# Shaping a minibinder against the response regulator MprA

The target is the response regulator MprA from Nocardioides, and the sequence used here may represent a single domain of the protein.

Target sequence: MIVHVINVQEISLDPDTRRAWRAGDEITLSRKEFDLVHALIARAGDIVTREELMRDVWHTSFWTSSKTIDVHLGWVRRKLGDDSRNPHLITTIRGKGLRFETASPAA

Starting minibinder, 87 residues: SGAERIRRRLIDLMERHEALQDIVQSDPEEALRRQERIIAEFREVQRDMAGVSDVDAFDRKVARLLGEVFREMLVLLERMVRARRAQ

Backbone model:
Amino acid sequence: MIVHVINVQEISLDPDTRRAWRAGDEITLSRKEFDLVHALIARAGDIVTREELMRDVWHTSFWTSSKTIDVHLGWVRRKLGDDSRNPHLITTIRGKGLRFETASPAA
Amino acid sequence: SGAERIRRRLIDLMERHEALQDIVQSDPEEALRRQERIIAEFREVQRDMAGVSDVDAFDRKVARLLGEVFREMLVLLERMVRARRAQ
Repeated sequence: MIVHVINVQEISLDPDTRRAWRAGDEITLSRKEFDLVHALIARAGDIVTREELMRDVWHTSFWTSSKTIDVHLGWVRRKLGDDSRNPHLITTIRGKGLRFETASPAA
Repeated sequence: SGAERIRRRLIDLMERHEALQDIVQSDPEEALRRQERIIAEFREVQRDMAGVSDVDAFDRKVARLLGEVFREMLVLLERMVRARRAQ
């Protein structure tokens, strides 16, 4: 199956080649960083639960902490230019999960 | 830069940590030994971070979270090895 390039806001992701861009400039994501962004951006606008992320990105056993999501989110936000205190791309929905926003909040 | 080298070391440690999934059931004693080495190296990175001027609050927060992940896994692995030895 061929998966098309996903474009949301200034971020583009190509699952076939595992390449990513920010405003047309290619960025390098680690394997887990890419998988995390892909899981979120493919469902942009929807909440993806932490349970879903552990299952879909980390293919969980109980051997690792769900805090690994937060570590990778920190690295991802830096590479995407997303402010962790007032993000415009990836929002933490307390008690529920993460959401890749379809549009930036008003300035 | 100094902060970039720190970030690469932290990423390497996380990747090695995540690779333990491949051996944790078949060889939990080796997984434990590797996790202990990861933690020892992580402590070295934490010490080196103190001397790097361009490490920011964001890098320090990520390192703190990573330390929490590593400690939680160490506890889990110690319990698994103890349980296996008791069989």

The site includes the target's helical stretch from Lys67 to Lys79, the preceding loop from Ser61 to Ser65, and nearby Trp58 and Lys32. The binder faces it with its first and third helices. All structures and changes in binding described here come from calculation, not experiment.

Every substitution is made in the binder, and each mutant is compared with its parent, the best design up to that point.

## 1. Q25R

Gln25, in the binder's first helix, has no steady contact with the target. Once Q25R is adopted, the binder is predicted to bind more tightly. Arg25 lies against target Phe62, while the binder's His17, Leu20 and Leu77 gain contact with target Trp63. The benefit may come from a closer fit around this aromatic loop as a whole. This mutant becomes the parent.

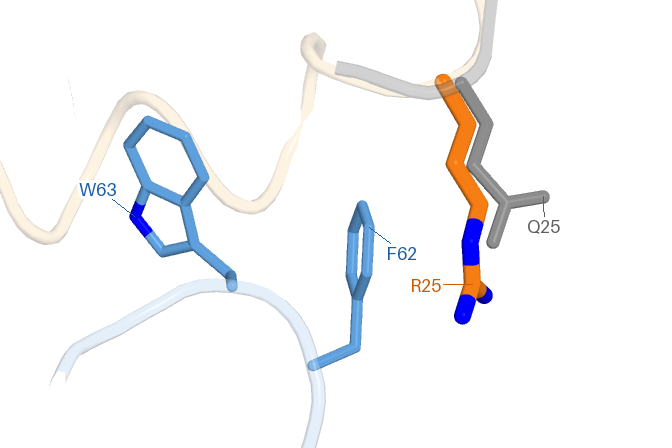
Q25R beside target Phe62 and Trp63, with the old side chain gray, the new one orange and target residues blue. Dashes in these pictures mark polar contacts in a single prediction; the text counts only contacts that most of the models share.

## 2. R7M, F58W, E68Q, M73I

In the parent, Arg7 touches target Arg78 despite their like charges, Phe58 meets target Gly74 and Ser84, Glu68 meets target Lys67, and Met73 spans target Trp63 to Ser65. Calculations indicate that these substitutions are roughly neutral toward complex formation. Trp58 and Gln68 keep the same partners, Met7 only grazes target Trp75, and Ile73 retains just target Trp63. Relief of charge repulsion may offset the lost packing. The parent stays.

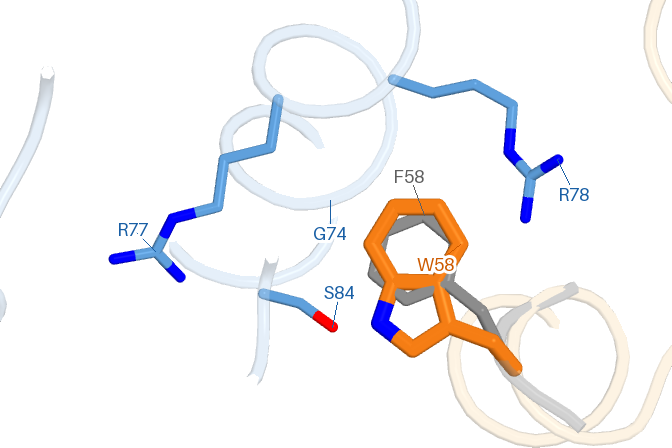
F58W with target Gly74, Arg77, Arg78 and Ser84.

## 3. E15A, R25K, E72L, L77Q

The binder's Glu15 brushes target Ser30 and Arg31, while Arg25 and Leu77 rest on target Phe62 and Trp63, respectively. Glu72 hydrogen-bonds to target Ser65 and forms a salt bridge with target Lys67. If this set is introduced, the predicted verdict is impaired binding. Lys25 and Gln77 keep their aromatic partners, but Leu72 can make neither polar interaction. That loss is a plausible cause, though it is not tested alone.

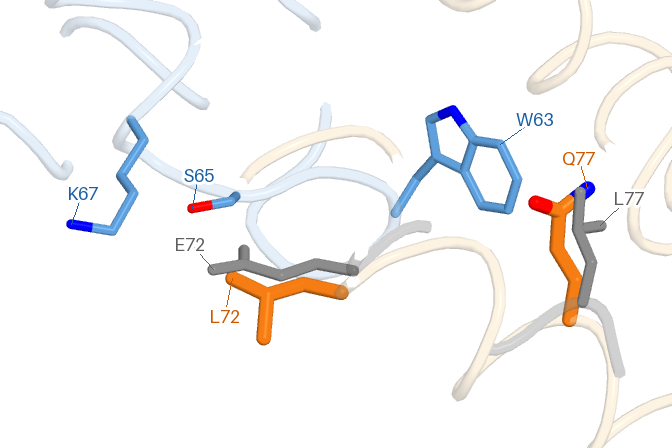
E72L and L77Q with target Trp63, Ser65 and Lys67.

## 4. M14T, V69S

The binder's Met14 reaches target Val71, His72 and Trp75, and Val69 sits against target Ser65 and Lys67. This pair may render the binder less potent than its parent, according to the prediction. Thr14 reaches only target Trp75, and Ser69 trades its packing for a hydrogen bond to target Ser65. The smaller, polar side chains probably leave the interface underfilled.

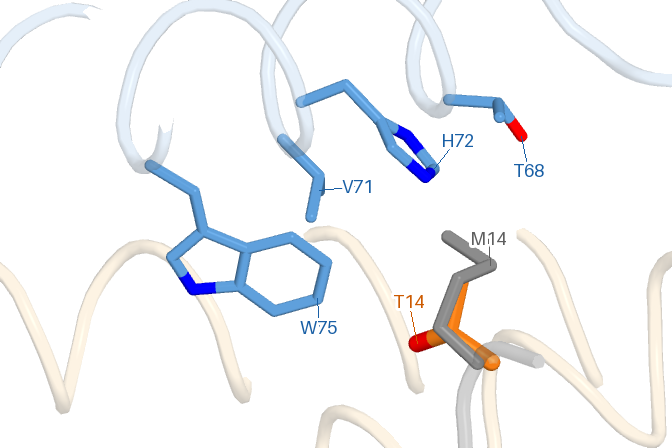
M14T with target Thr68, Val71, His72 and Trp75.

## 5. H17I, E18T, Q21H, V69S

The binder's His17 and Gln21 lie against target Trp63, with His17 also making a backbone hydrogen bond to it. Glu18 hydrogen-bonds to target Trp58 and His72, and Val69 touches target Ser65 and Lys67. With these substitutions adopted, predicted binding is far looser. No reliable pose emerges, so new contacts cannot be assigned. Disturbing several neighboring polar residues at once may remove what positions the first helix.

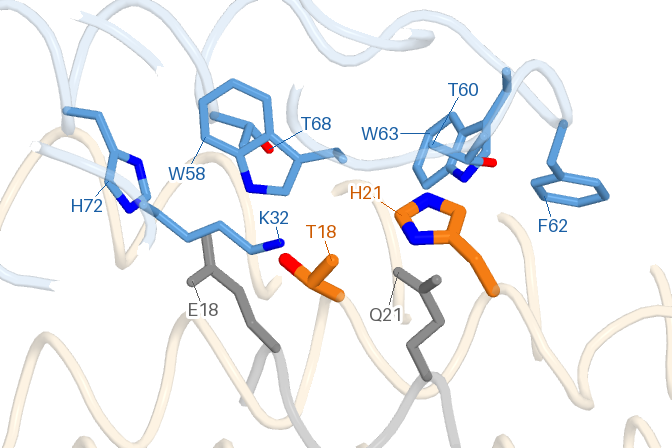
E18T and Q21H with target Lys32, Trp58, Thr60, Phe62, Trp63, Thr68 and His72.

## 6. L65I, E68K

In the binder's third helix, Leu65 contacts target Asp70 and Glu68 contacts target Lys67. Calculations indicate that this pair disfavors complex formation. Ile65 shifts to target Lys67 and Val71, while the binder's Leu20 and Val24 lose target Trp63. Lys68 stays beside target Lys67, so replacing an attractive charge with a repulsive one may contribute.

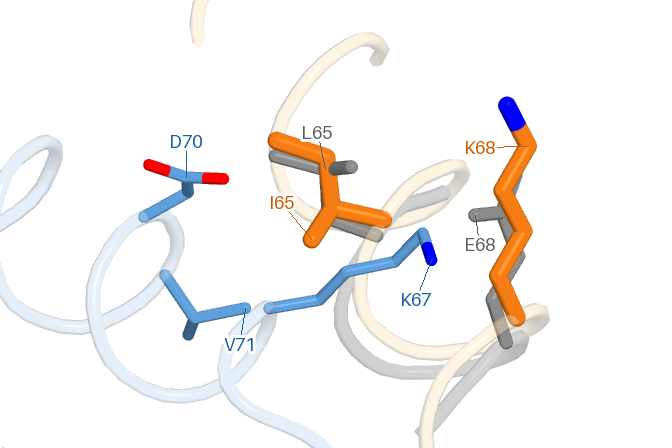
L65I and E68K with target Lys67, Asp70 and Val71.

## 7. D59N, L65F

The binder's Asp59 forms a salt bridge with target Arg78, and Leu65 rests on target Asp70. If both are replaced, the predicted verdict is severe impairment. Asn59 hydrogen-bonds to target Trp75 instead, and Phe65 lies against target Ser65, Lys67 and Val71. The lost charge pair, a bulky ring that shifts the fit, or both could be responsible.

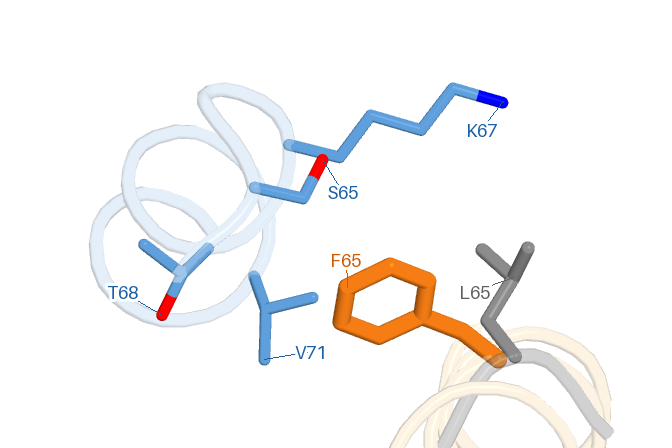
L65F with target Ser65, Lys67, Thr68 and Val71, the old binder laid onto the new pose.

## 8. F58N, L66M

The binder's Phe58 touches target Gly74 and Ser84, while Leu66 covers target Val71 and Trp75. These substitutions are predicted to make the binder more potent. Asn58 hydrogen-bonds to the backbone of target Gly74, Met66 keeps both hydrophobic partners, and the binder's His17 gains a hydrogen bond to target Thr64. Glycine leaves its backbone accessible to a small amide, and flexible methionine may fit the patch better, but their effects cannot be separated. This mutant becomes the parent.

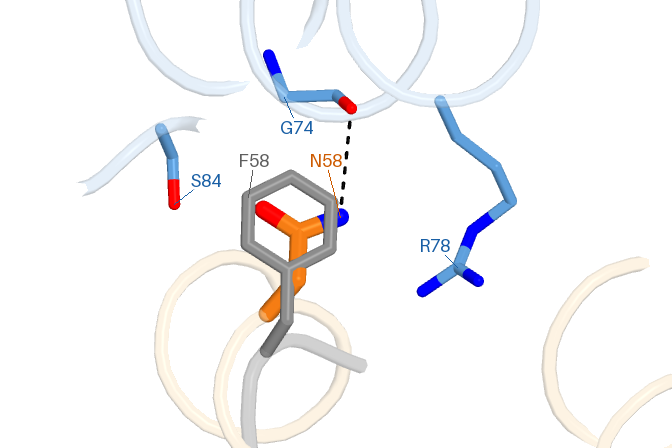
F58N with target Gly74, Arg78 and Ser84.

## 9. R7W, E18I, R25T, N58S

The binder's Arg7 adjoins target Arg78, and Arg25 adjoins target Phe62. Glu18 touches target Lys32 and hydrogen-bonds to target Trp58 and His72, while Asn58 bonds to target Gly74. Once this set is adopted, the binder is expected to bind more loosely. Trp7 covers target Trp75 and Arg78, but Ile18 offers only packing, Thr25 loses contact, and Ser58 bonds to target Ser84 instead. The salt bridge from binder Asp56 to target Arg78 also disappears. The added hydrophobic contact apparently fails to repay these losses.

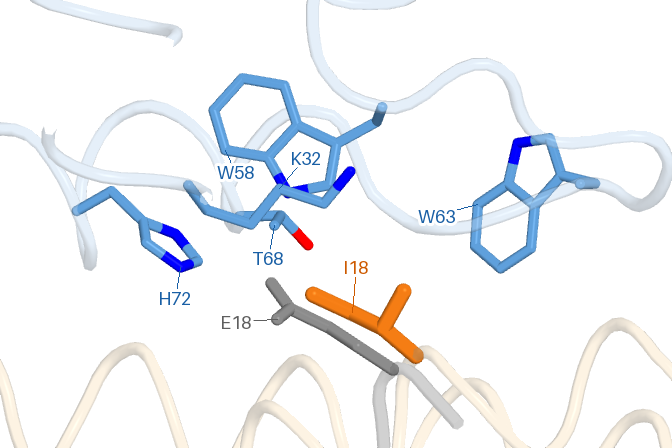
E18I with target Lys32, Trp58, Trp63, Thr68 and His72.

## 10. R7Y, E72N

The binder's Arg7 lies against target Arg78, and Glu72 engages target Ser65 and Lys67. Calculations indicate that this pair strongly disfavors complex formation, and they yield no trustworthy pose. Asparagine is shorter than glutamate and cannot form a salt bridge. As in mutant 3, losing Glu72 is a reasonable suspect, although Tyr7 may share the blame.

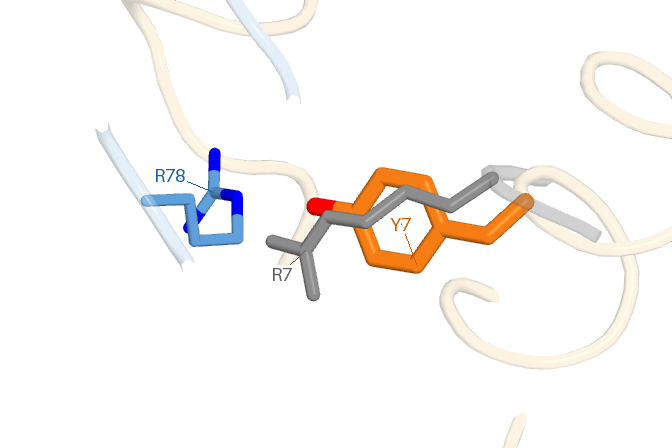
R7Y near target Arg78, the mutant laid onto the earlier design's pose.

## 11. L76K

The binder's Leu76 rests on target Trp63. If L76K is introduced, the predicted verdict is essentially no change. Lys76 hydrogen-bonds to the backbone of target Phe62, but the binder's His17 and Arg25 lose their packing on the same loop. Gain and loss may cancel, and the parent stays.

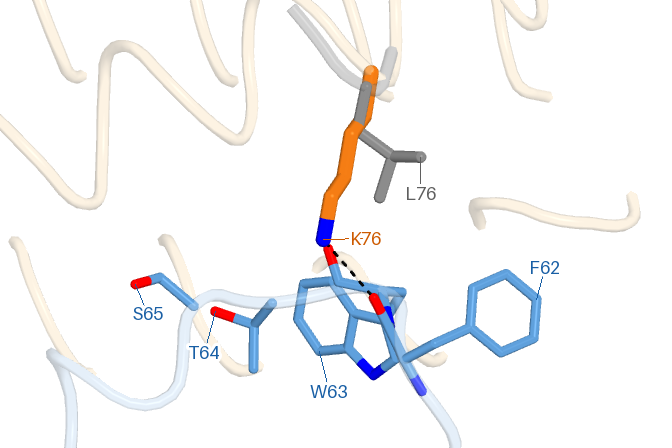
L76K with target Phe62, Trp63, Thr64 and Ser65.

## 12. V69Q

The binder's Val69 fits against target Ser65 and Lys67. In the model, V69Q renders the binder less potent. Gln69 hydrogen-bonds to target Ser65 but gives up the packing, and the binder's His17 and Met73 lose hold of target Thr64. Together with the serine mutants, this suggests that a compact nonpolar side chain is worth more here than a hydrogen bond.

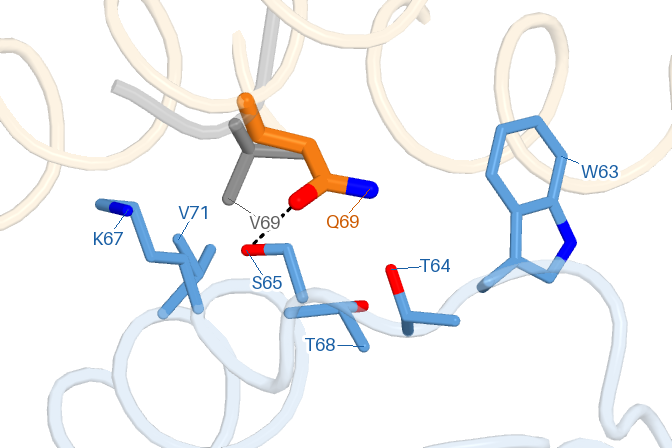
V69Q with target Trp63, Thr64, Ser65, Lys67, Thr68 and Val71.

## 13. D12A

Asp12, in the binder's first helix, makes no lasting target contact. With D12A adopted, the binder is predicted to bind much as before. Ala12 makes no such contact either, which probably explains the indifference. The parent stays.

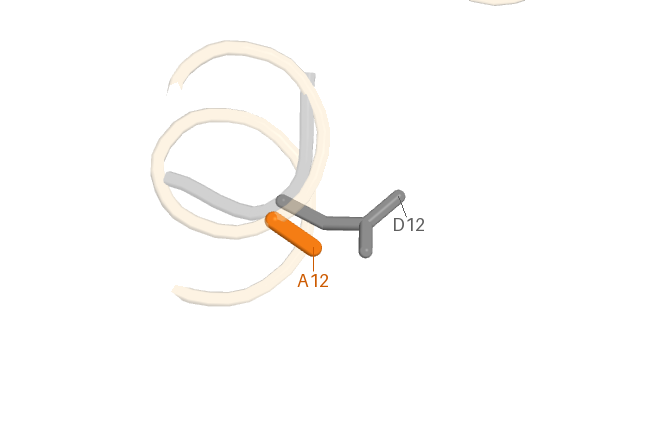
D12A, with no target residue close enough to be drawn.

## 14. I11Q, R25L, E36R, L76K

The binder's Ile11, Arg25 and Leu76 touch target Trp75, Phe62 and Trp63, respectively, while Glu36 in the second helix has no steady partner. Calculations indicate that this set favors complex formation. Gln11 keeps target Trp75 and adds a hydrogen bond to target Glu33. Lys76 bonds to the backbone of target Phe62 and lies along both aromatic residues of the loop. Neither Leu25 nor Arg36 holds a contact.

Elsewhere, the binder's Gln21 gains hydrogen bonds to target Ser61 and Thr64, and Met80 reaches target Trp63, while His17 lets go of the loop. Since L76K alone is neutral, the gain seems to need at least one of its companions, perhaps through this rearrangement. This mutant becomes the parent.

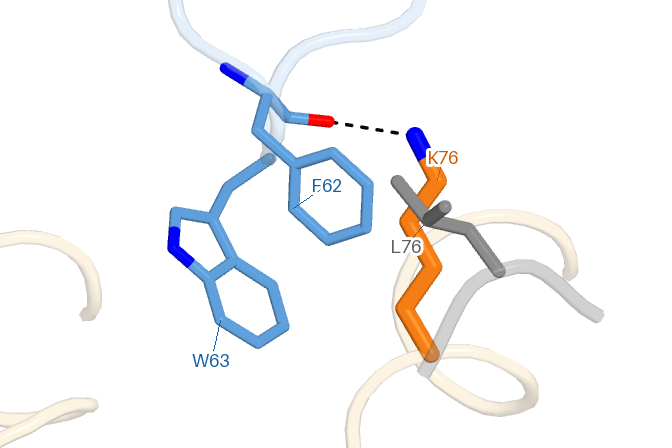
L76K with target Phe62 and Trp63.

## 15. Q21E, A57F, V69M, L77F

The binder's Gln21 bonds to target Ser61 and Thr64 and, like Leu77, touches target Trp63. Ala57 grazes target Arg85, and Val69 meets target Ser65 and Lys67. If this set is introduced, the predicted verdict is impairment. Phe57 and Phe77 lie against target Arg85 and Trp63, respectively, and Glu21 keeps the hydrogen bonds but loses the packing. Met69 moves from target Lys67 toward Thr68, and binder Glu68 loses its salt bridge to that lysine. A longer residue at position 69 may again disturb the fit.

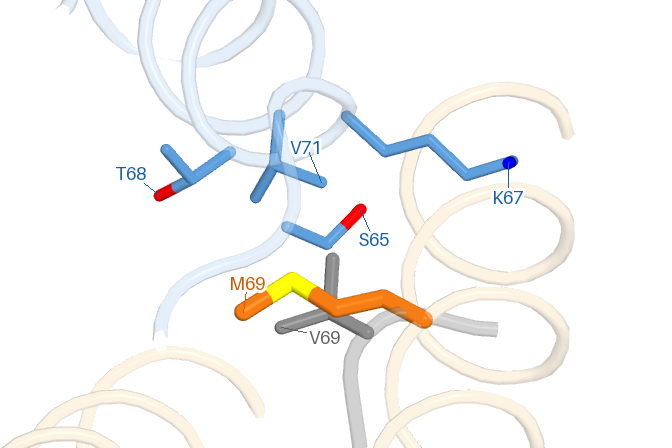
V69M with target Ser65, Lys67, Thr68 and Val71.

## 16. Q11M, D48E

The binder's Gln11 bonds to target Glu33 and touches target Trp75, whereas Asp48 has no steady partner. This pair is expected to leave the binder about as potent as its parent. Met11 keeps the tryptophan contact without the hydrogen bond, and Glu48 remains unengaged. That bond therefore appears dispensable, and the parent stays.

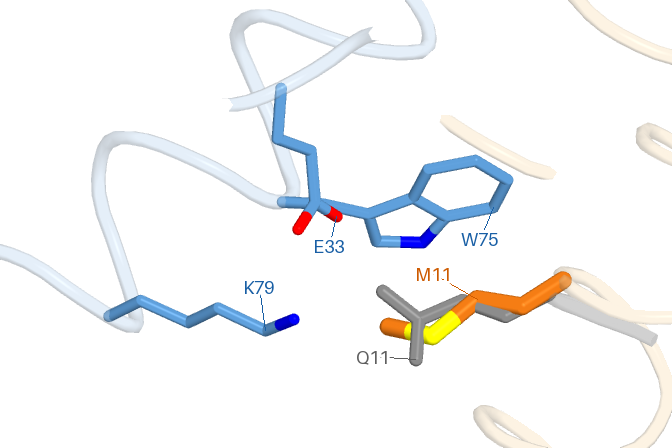
Q11M with target Glu33, Trp75 and Lys79.

## What the predictions favor

The best design is mutant 14, which carries I11Q, R25L, E36R, F58N, L66M and L76K, so that position 25 has passed from glutamine through arginine to leucine. It is predicted to bind far better than the starting design, with a confidently modelled interface.

Final sequence: SGAERIRRRLQDLMERHEALQDIVLSDPEEALRRQRRIIAEFREVQRDMAGVSDVDANDRKVARLMGEVFREMLVKLERMVRARRAQ

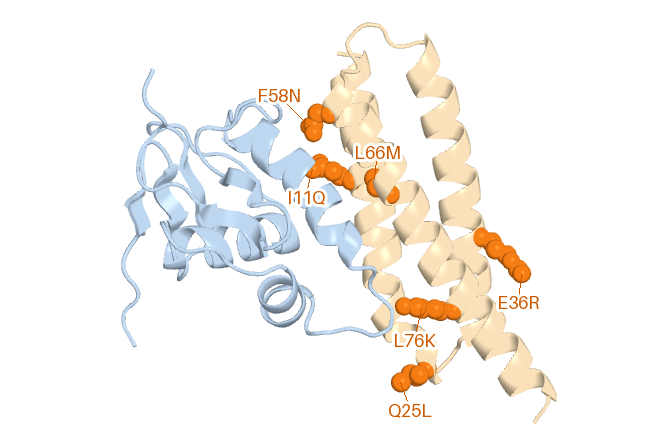
The whole final complex, with the target pale blue, the binder pale orange and side chains that differ from the start as orange spheres.

The predictions favor covering two hydrophobic patches. Target Val71 and Trp75 suit long nonpolar side chains such as the binder's Met14 and Met66, while position 11 accepts glutamine or methionine. Target Trp63 is surrounded by the binder's Val24, Met73, Lys76, Leu77 and Met80.

Polar groups frame these patches. The favored design places Asp56 and Asp59 against target Arg78, and Glu68 and Glu72 against target Lys67. Its Glu18 hydrogen-bonds to target His72, Gln21 to target Ser61 and Thr64, and Asn58 and Lys76 to exposed target backbone.

The clearest warning is to keep binder position 69 compact and nonpolar. With less certainty, because the substitutions come in groups, the predictions also argue against shortening Met14, replacing Leu65, placing lysine at position 68, or removing the binder's acidic side chains at positions 18, 59 and 72.